# Substitutions in a minibinder against MsrA

The target is bacterial peptide methionine sulfoxide reductase, MsrA.

Target sequence: MGFLFGTRPTPTSIVNREDALPGRDEPILPHPAPHTVLGTPIDGPWKDGQRSVVVGLGCFWGAEKLFWQIDGVESTAVGYAGGYTPNPTYREVCTGRTGHAETVRVIYDPQEVSFEDLIRTFFEAHDPTQGFRQGNDVGTQYRSVIYAQTDDEVQKAREIAESFSHSLADAGYGGITTDISLLSDTPTKTMYLAEDEHQQYLDKNPNGYCPVHSTGVACR

Starting binder: MDEIIMDVIEEVAKELGESDSELFIAFQEKKHRGGLEAFLEYLAKNKPEFYKKFMERLKKRLKEAAEQ

A model of the two together, with the target as the first chain:
Amino acid sequence: MGFLFGTRPTPTSIVNREDALPGRDEPILPHPAPHTVLGTPIDGPWKDGQRSVVVGLGCFWGAEKLFWQIDGVESTAVGYAGGYTPNPTYREVCTGRTGHAETVRVIYDPQEVSFEDLIRTFFEAHDPTQGFRQGNDVGTQYRSVIYAQTDDEVQKAREIAESFSHSLADAGYGGITTDISLLSDTPTKTMYLAEDEHQQYLDKNPNGYCPVHSTGVACR
Amino acid sequence: MDEIIMDVIEEVAKELGESDSELFIAFQEKKHRGGLEAFLEYLAKNKPEFYKKFMERLKKRLKEAAEQ
Repeated sequence: MGFLFGTRPTPTSIVNREDALPGRDEPILPHPAPHTVLGTPIDGPWKDGQRSVVVGLGCFWGAEKLFWQIDGVESTAVGYAGGYTPNPTYREVCTGRTGHAETVRVIYDPQEVSFEDLIRTFFEAHDPTQGFRQGNDVGTQYRSVIYAQTDDEVQKAREIAESFSHSLADAGYGGITTDISLLSDTPTKTMYLAEDEHQQYLDKNPNGYCPVHSTGVACR
Repeated sequence: MDEIIMDVIEEVAKELGESDSELFIAFQEKKHRGGLEAFLEYLAKNKPEFYKKFMERLKKRLKEAAEQ
């Protein structure tokens, strides 16, 4: 084991189902307030034709801000997805024992912004080659994920990832580690909303600090 | 390590009668700025009684984890 202030080992695997924390039956945020920037509900109902995607690119504070600034995005919420623990708390997720990633659910109008443009923004905004970390945030909860709603969306995201992997390789980066799959293929098939204080954190805390860690490589 | 840090925050906050939720958020935010060291500097400067108990408990927890 390294020094207290030295290197921290990156996890090599996500917790097993049998070892995951038990969670609870009740939502942590049962009655969410409206989005502080967009004024829309963060938990629906949504208009006909609006679509969603759930993405993780490290700490969800900066990730949420990235997406709520995009014209055509109707709403965002931060939460937990991809793991086993139902209705987890932030503290539980931070243990690395829920299996969840920190994620943002993005609700958008596809006539105003395309799924592909959201995915290009996603890849440009972080280093998707870091496995179970993002910058100083070490843990399986900080892994790069795209949880889409349809097989067509999964295929489009994988095609963009493949193209971007060549640009990253040309710039000296490793391979993309992003988990690209259907939300419905995750163990709980849903994103659980995080606590109210995490929703729109950087709007509620203008002096807060959560940079996205772009590689500087363009995603075509 | 985050689990150990979060456990120690919770234990010391309970001993001192303080809220642990603010400290969990501070831990995460300071990690973004400069990792665990930035969080420790924040505690030492702003919460010196908390810092002393936190470091004592953390050291004990890390020794116990290393022995297992």

Every structure and change in binding described here comes from computation, not measurement.

## Candidate 1: E29D

Problem: What does E29D do in the binder's second helix?

Solution: Predicted binding is essentially unchanged, and the parent stays. Like glutamate, aspartate touches target G208 and hydrogen-bonds to the Y209 backbone. It adds contacts with target W61 and Y201, including a hydrogen bond to the latter, without net benefit.

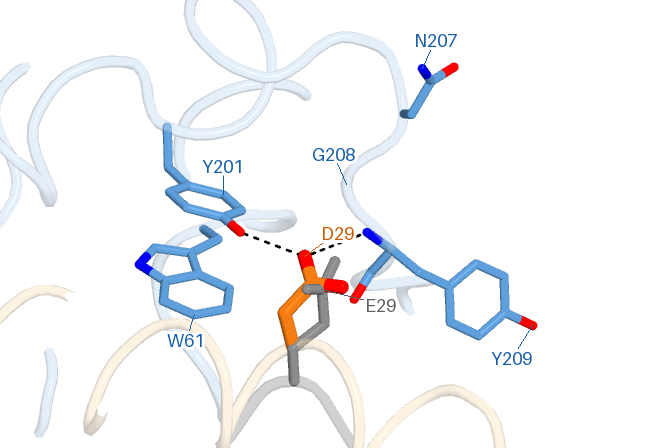
E29D, with the old side chain gray, the new one orange, and target W61, Y201, G208 and Y209 blue. Throughout, dashed lines are the polar contacts of just the one model drawn; the description keeps to bonds found in a majority of the models.

## Candidate 2: H32L

Problem: How does H32L, further along that helix, fare?

Solution: It is computed to be unfavorable and is dropped. Histidine sits against target C59, W61, Y209 and C210, hydrogen-bonding to D137 and the Y209 backbone. A leucine side chain cannot form such bonds, a plausible cause, though this candidate's placement is uncertain.

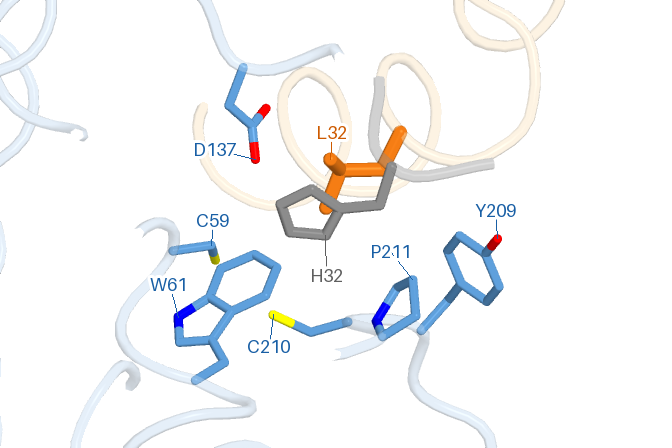
H32L beside target C59, W61, D137 and Y209.

## Candidate 3: D7W

Problem: What follows from D7W in the binder's first helix?

Solution: The prediction hardly moves, so D7 remains. Its salt bridge to target R91 gives way to a glancing tryptophan contact, while binder E29 gains a hydrogen bond to target Y201. The bridge appears dispensable.

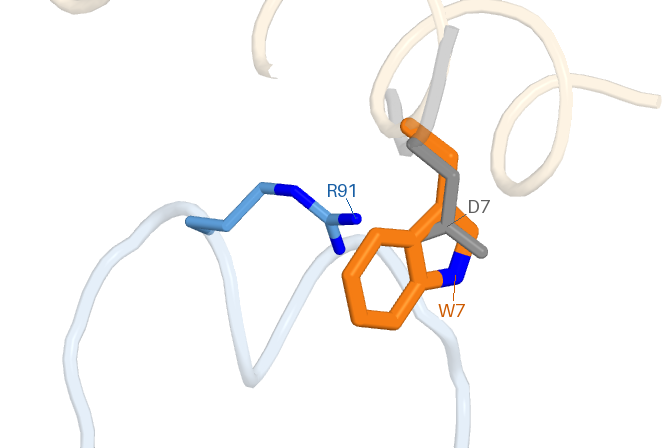
D7W beside target R91.

## Candidate 4: L58F

Problem: Does L58F, in the binder's fourth helix, alter predicted binding?

Solution: It is computed to be neutral and is not kept. Leucine touches target L4, whereas phenylalanine meets F3, and binder L62 loses its contact with L4. This looks like an even exchange of hydrophobic contacts.

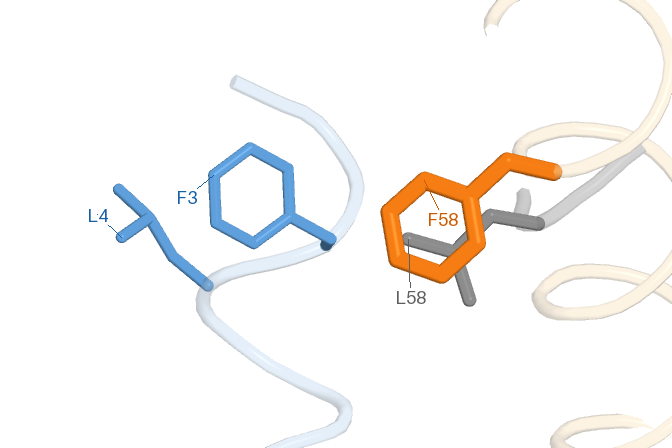
L58F near target F3 and L4.

## Candidate 5: E29I

Problem: What happens when the binder takes E29I?

Solution: The result is a large predicted loss, and E29 stays. The candidate cannot be placed reliably on the target. Branched, nonpolar isoleucine presumably cannot replace glutamate's hydrogen bond to the target Y209 backbone.

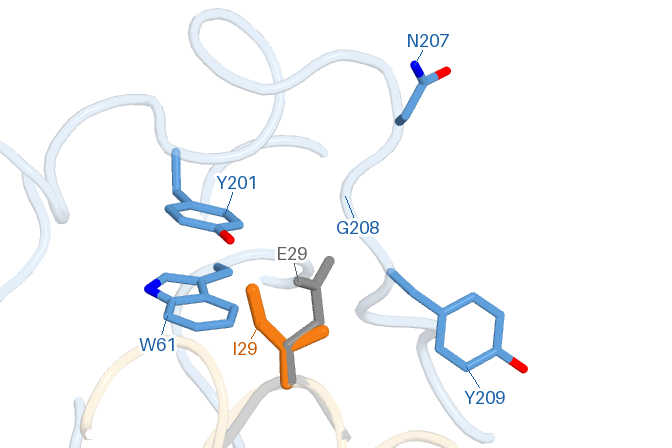
E29I laid onto the parent's pose, near target W61, G208 and Y209.

## Candidate 6: H32R

Problem: How does the binder respond to H32R?

Solution: This is a predicted gain, and the candidate becomes the parent. Arginine gives up target W61 and C210 but keeps C59 and Y209, including the hydrogen bond to the Y209 backbone. It forms a salt bridge with target D137, and its own backbone bonds to N136. Pairing a full positive charge with D137 probably helps. Elsewhere, binder M6 gains target T95, and binder Q28 trades target W61 for C94.

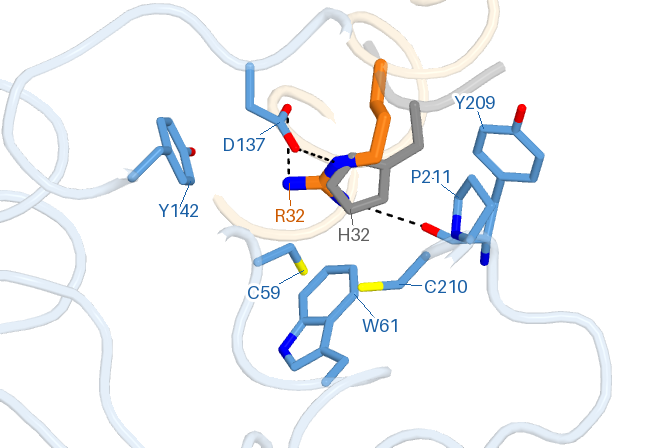
H32R among target C59, W61, D137 and Y209.

## Candidate 7: F24L

Problem: What is the effect of F24L in the binder's second helix?

Solution: The candidate is expected to be a stronger binder, so L24 joins R32 in the parent. Phenylalanine rests against target R91, while leucine meets both Y90 and R91. The smaller side chain may fit this target helix more closely.

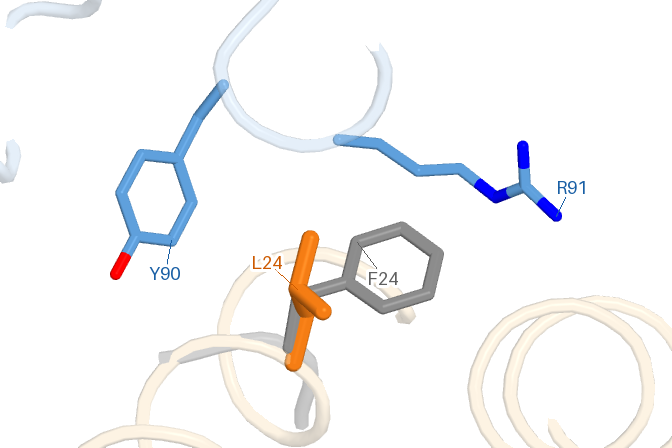
F24L beside target Y90 and R91.

## Candidate 8: E29D

Problem: What does E29D do in a parent carrying L24 and R32?

Solution: Here it is computed to be strongly unfavorable and is discarded. Aspartate retains target W61 and the bond to the Y209 backbone but loses G208. Binder E3 and M6 lose target T95, and binder Q28 loses C94, although R32 gains a hydrogen bond to target Y142. The shorter side chain may now shift the whole binder: tolerance in one parent need not carry over to another.

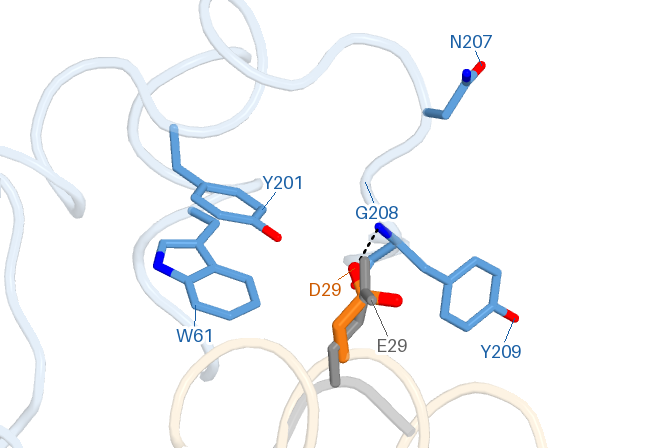
E29D near target W61, Y201, G208 and Y209.

## Candidate 9: K60E

Problem: How does the charge reversal K60E play out in the binder's fourth helix?

Solution: No real change is predicted, and K60 stays. Neither side chain makes lasting contact with the target, which likely explains the indifference.

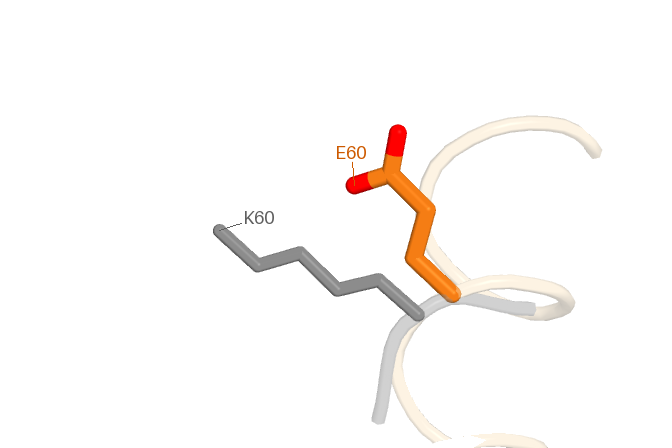
K60E, with no target residue close enough to draw.

## Candidate 10: R32H

Problem: What comes of R32H now that the binder carries L24?

Solution: A much weaker binder is expected, so R32 is retained. Histidine recovers target W61 and C210, but a hydrogen bond replaces the D137 salt bridge and the N136 bond disappears. Binder S21 and Q28 also lose target E197 and C94, respectively. Charge pairing seems to outweigh the recovered packing.

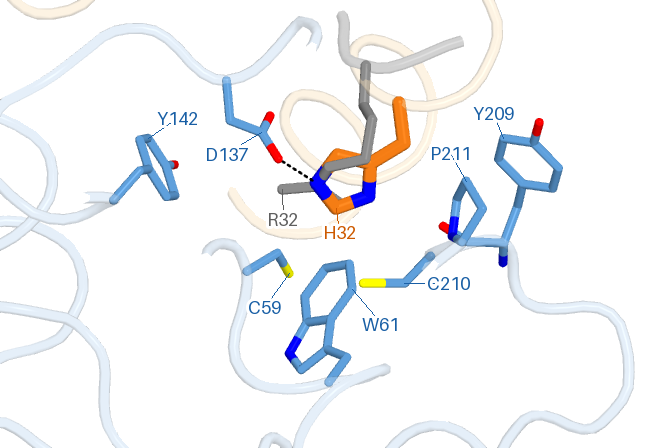
R32H among target W61, D137, Y209 and C210.

## Candidate 11: L62V

Problem: Does L62V, in the binder's fourth helix, make a difference?

Solution: Computed binding stays level, and the parent stands. In this parent L62 has no persistent target contact. Valine touches target L4, but that contact near the chain's end apparently adds little.

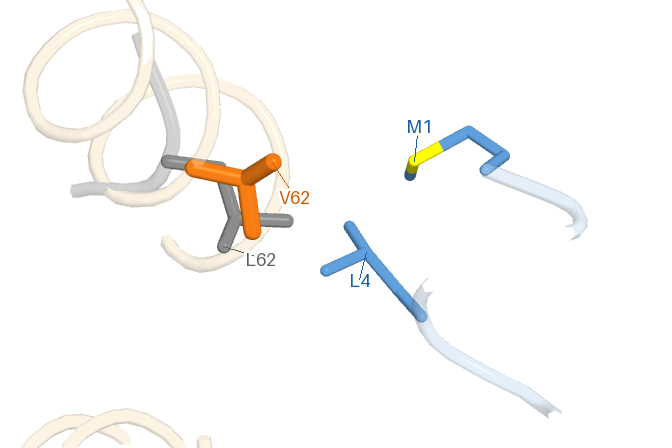
L62V near target M1 and L4.

## Candidate 12: E29R

Problem: How does the binder fare with the charge reversal E29R?

Solution: It suffers a large predicted loss, and the substitution is dropped. Glutamate lies against target W61, G208 and Y209 and bonds to the Y209 backbone. Arginine yields no dependable binding geometry; its greater length and opposite charge may both suit this site poorly.

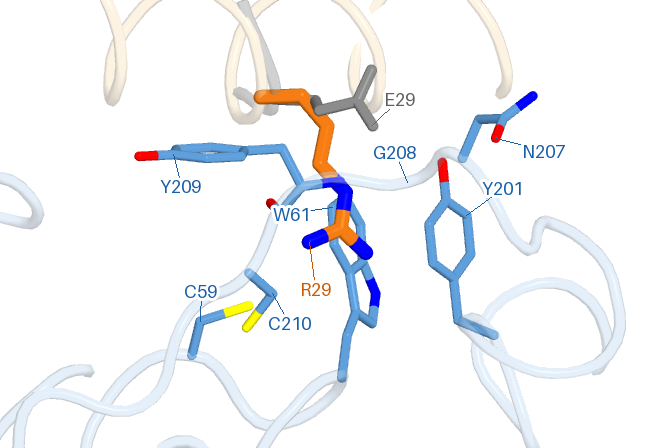
E29R laid onto the parent's pose, near target W61, G208 and Y209.

## Candidate 13: S21L

Problem: What does S21L do early in the binder's second helix?

Solution: It is computed to be favorable and is carried forward. Serine's hydrogen bond to target E197 gives way to leucine lying against Y90, E195 and E197, so broader packing probably repays the lost bond. Target R91 also gains a salt bridge with binder D20, contact with E10 and a bond to the M6 backbone, while losing its bridge to D7. Binder E3 leaves target T95.

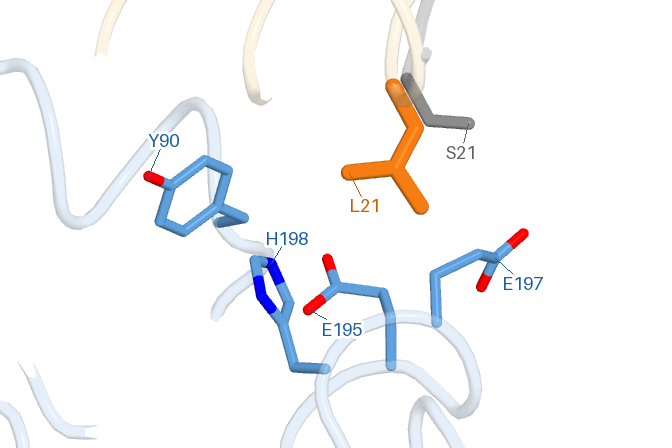
S21L beside target Y90, E195, E197 and H198.

## Candidate 14: E29L

Problem: Where does E29L leave the binder?

Solution: It is expected to be far weaker, and E29 is kept. No trustworthy pose emerges. As with isoleucine, losing the polar group that meets the target Y209 backbone is a likely cause.

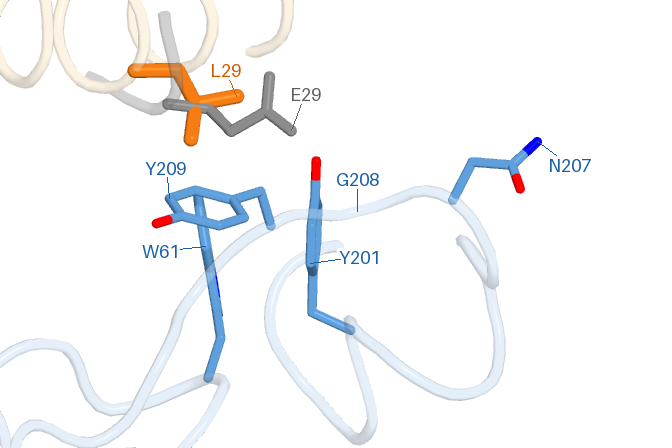
E29L near target W61, Y201, G208 and Y209.

## Candidate 15: M6Q

Problem: What results from M6Q in the binder's first helix?

Solution: A large predicted loss rules it out. Methionine nestles against target C94 and T95, with its backbone bonded to R91, whereas glutamine only grazes them. Binder R32 loses its hydrogen bonds to target N136 and Y209, although binder D7 regains R91. This patch seems to prefer a nonpolar side chain.

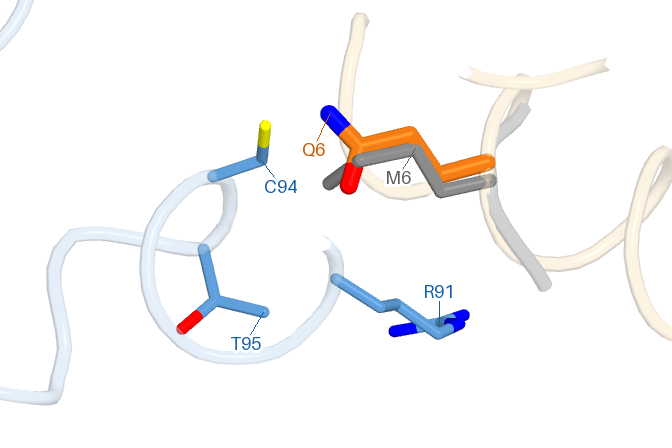
M6Q beside target R91, C94 and T95.

## Candidate 16: R32L

Problem: How does R32L affect the binder?

Solution: The substitution is computed to be highly unfavorable and is set aside. Leucine still touches target D137 and Y209 but lacks arginine's salt bridge, hydrogen bonds and C59 contact. Binder D7 again bridges to target R91, evidently too little to compensate.

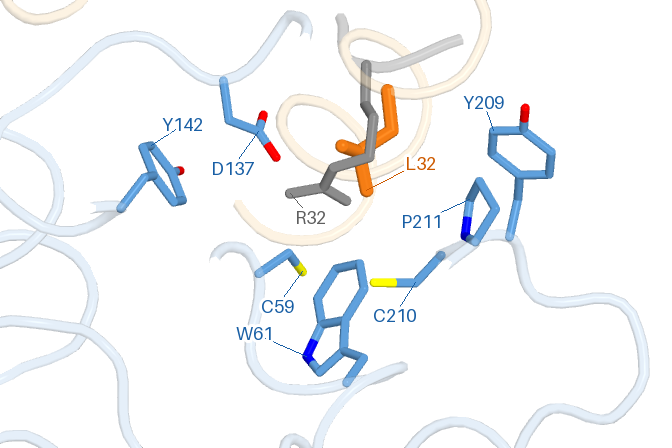
R32L among target C59, D137 and Y209.

## Candidate 17: E3A

Problem: What does E3A change at the start of the binder's first helix?

Solution: Predicted binding is about the same, so the parent remains. Alanine gives up the salt bridge to target R97, and the backbone of binder R32 loses its bond to target N136. Neither interaction appears essential.

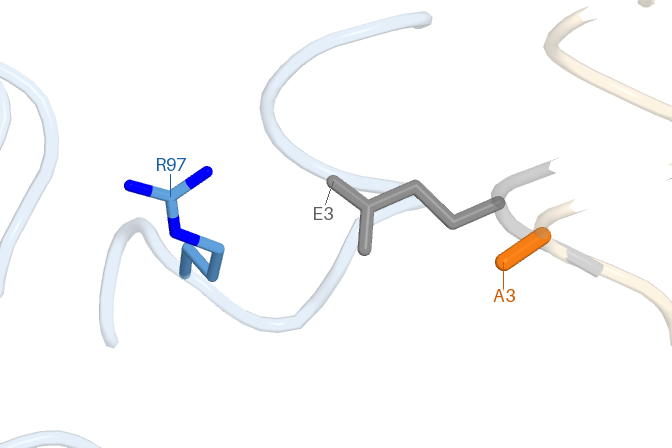
E3A near target R97.

## The final design

The best design carries S21L, F24L and H32R. It is expected to be a much stronger binder than the start, and its interface is modelled with confidence.

Final binder: MDEIIMDVIEEVAKELGESDLELLIAFQEKKRRGGLEAFLEYLAKNKPEFYKKFMERLKKRLKEAAEQ

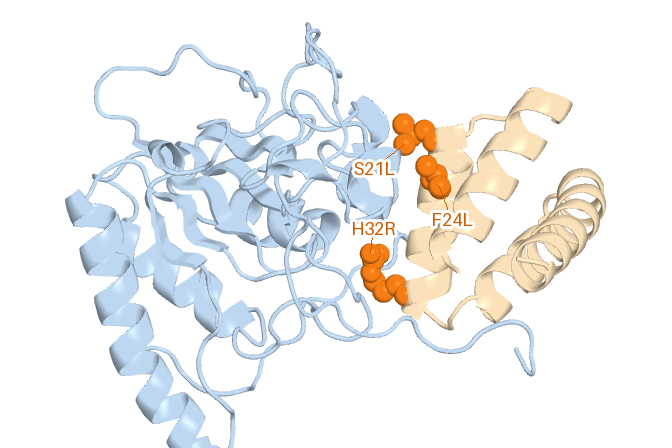
The final complex, with the target pale blue, the binder pale orange, and the S21L, F24L and H32R side chains as orange spheres.

## What MsrA wants from a binder

The predictions favor an interface carried mainly by the binder's second helix. Position 32 does best with arginine, which pairs with target D137; histidine and leucine are poorer choices. Position 29 favors glutamate, which bonds to the target Y209 backbone. Avoid isoleucine, leucine and arginine there, and also aspartate once L24 and R32 are present.

Around these polar anchors, the predictions favor nonpolar side chains: leucines at binder positions 21 and 24 against target Y90, and methionine rather than glutamine at position 6 against target C94 and T95. Binder I25 lies among target W61, Y90, H198 and Y201, though no substitution tests it. The substitutions tried at binder positions 3, 7, 58, 60 and 62 make little predicted difference.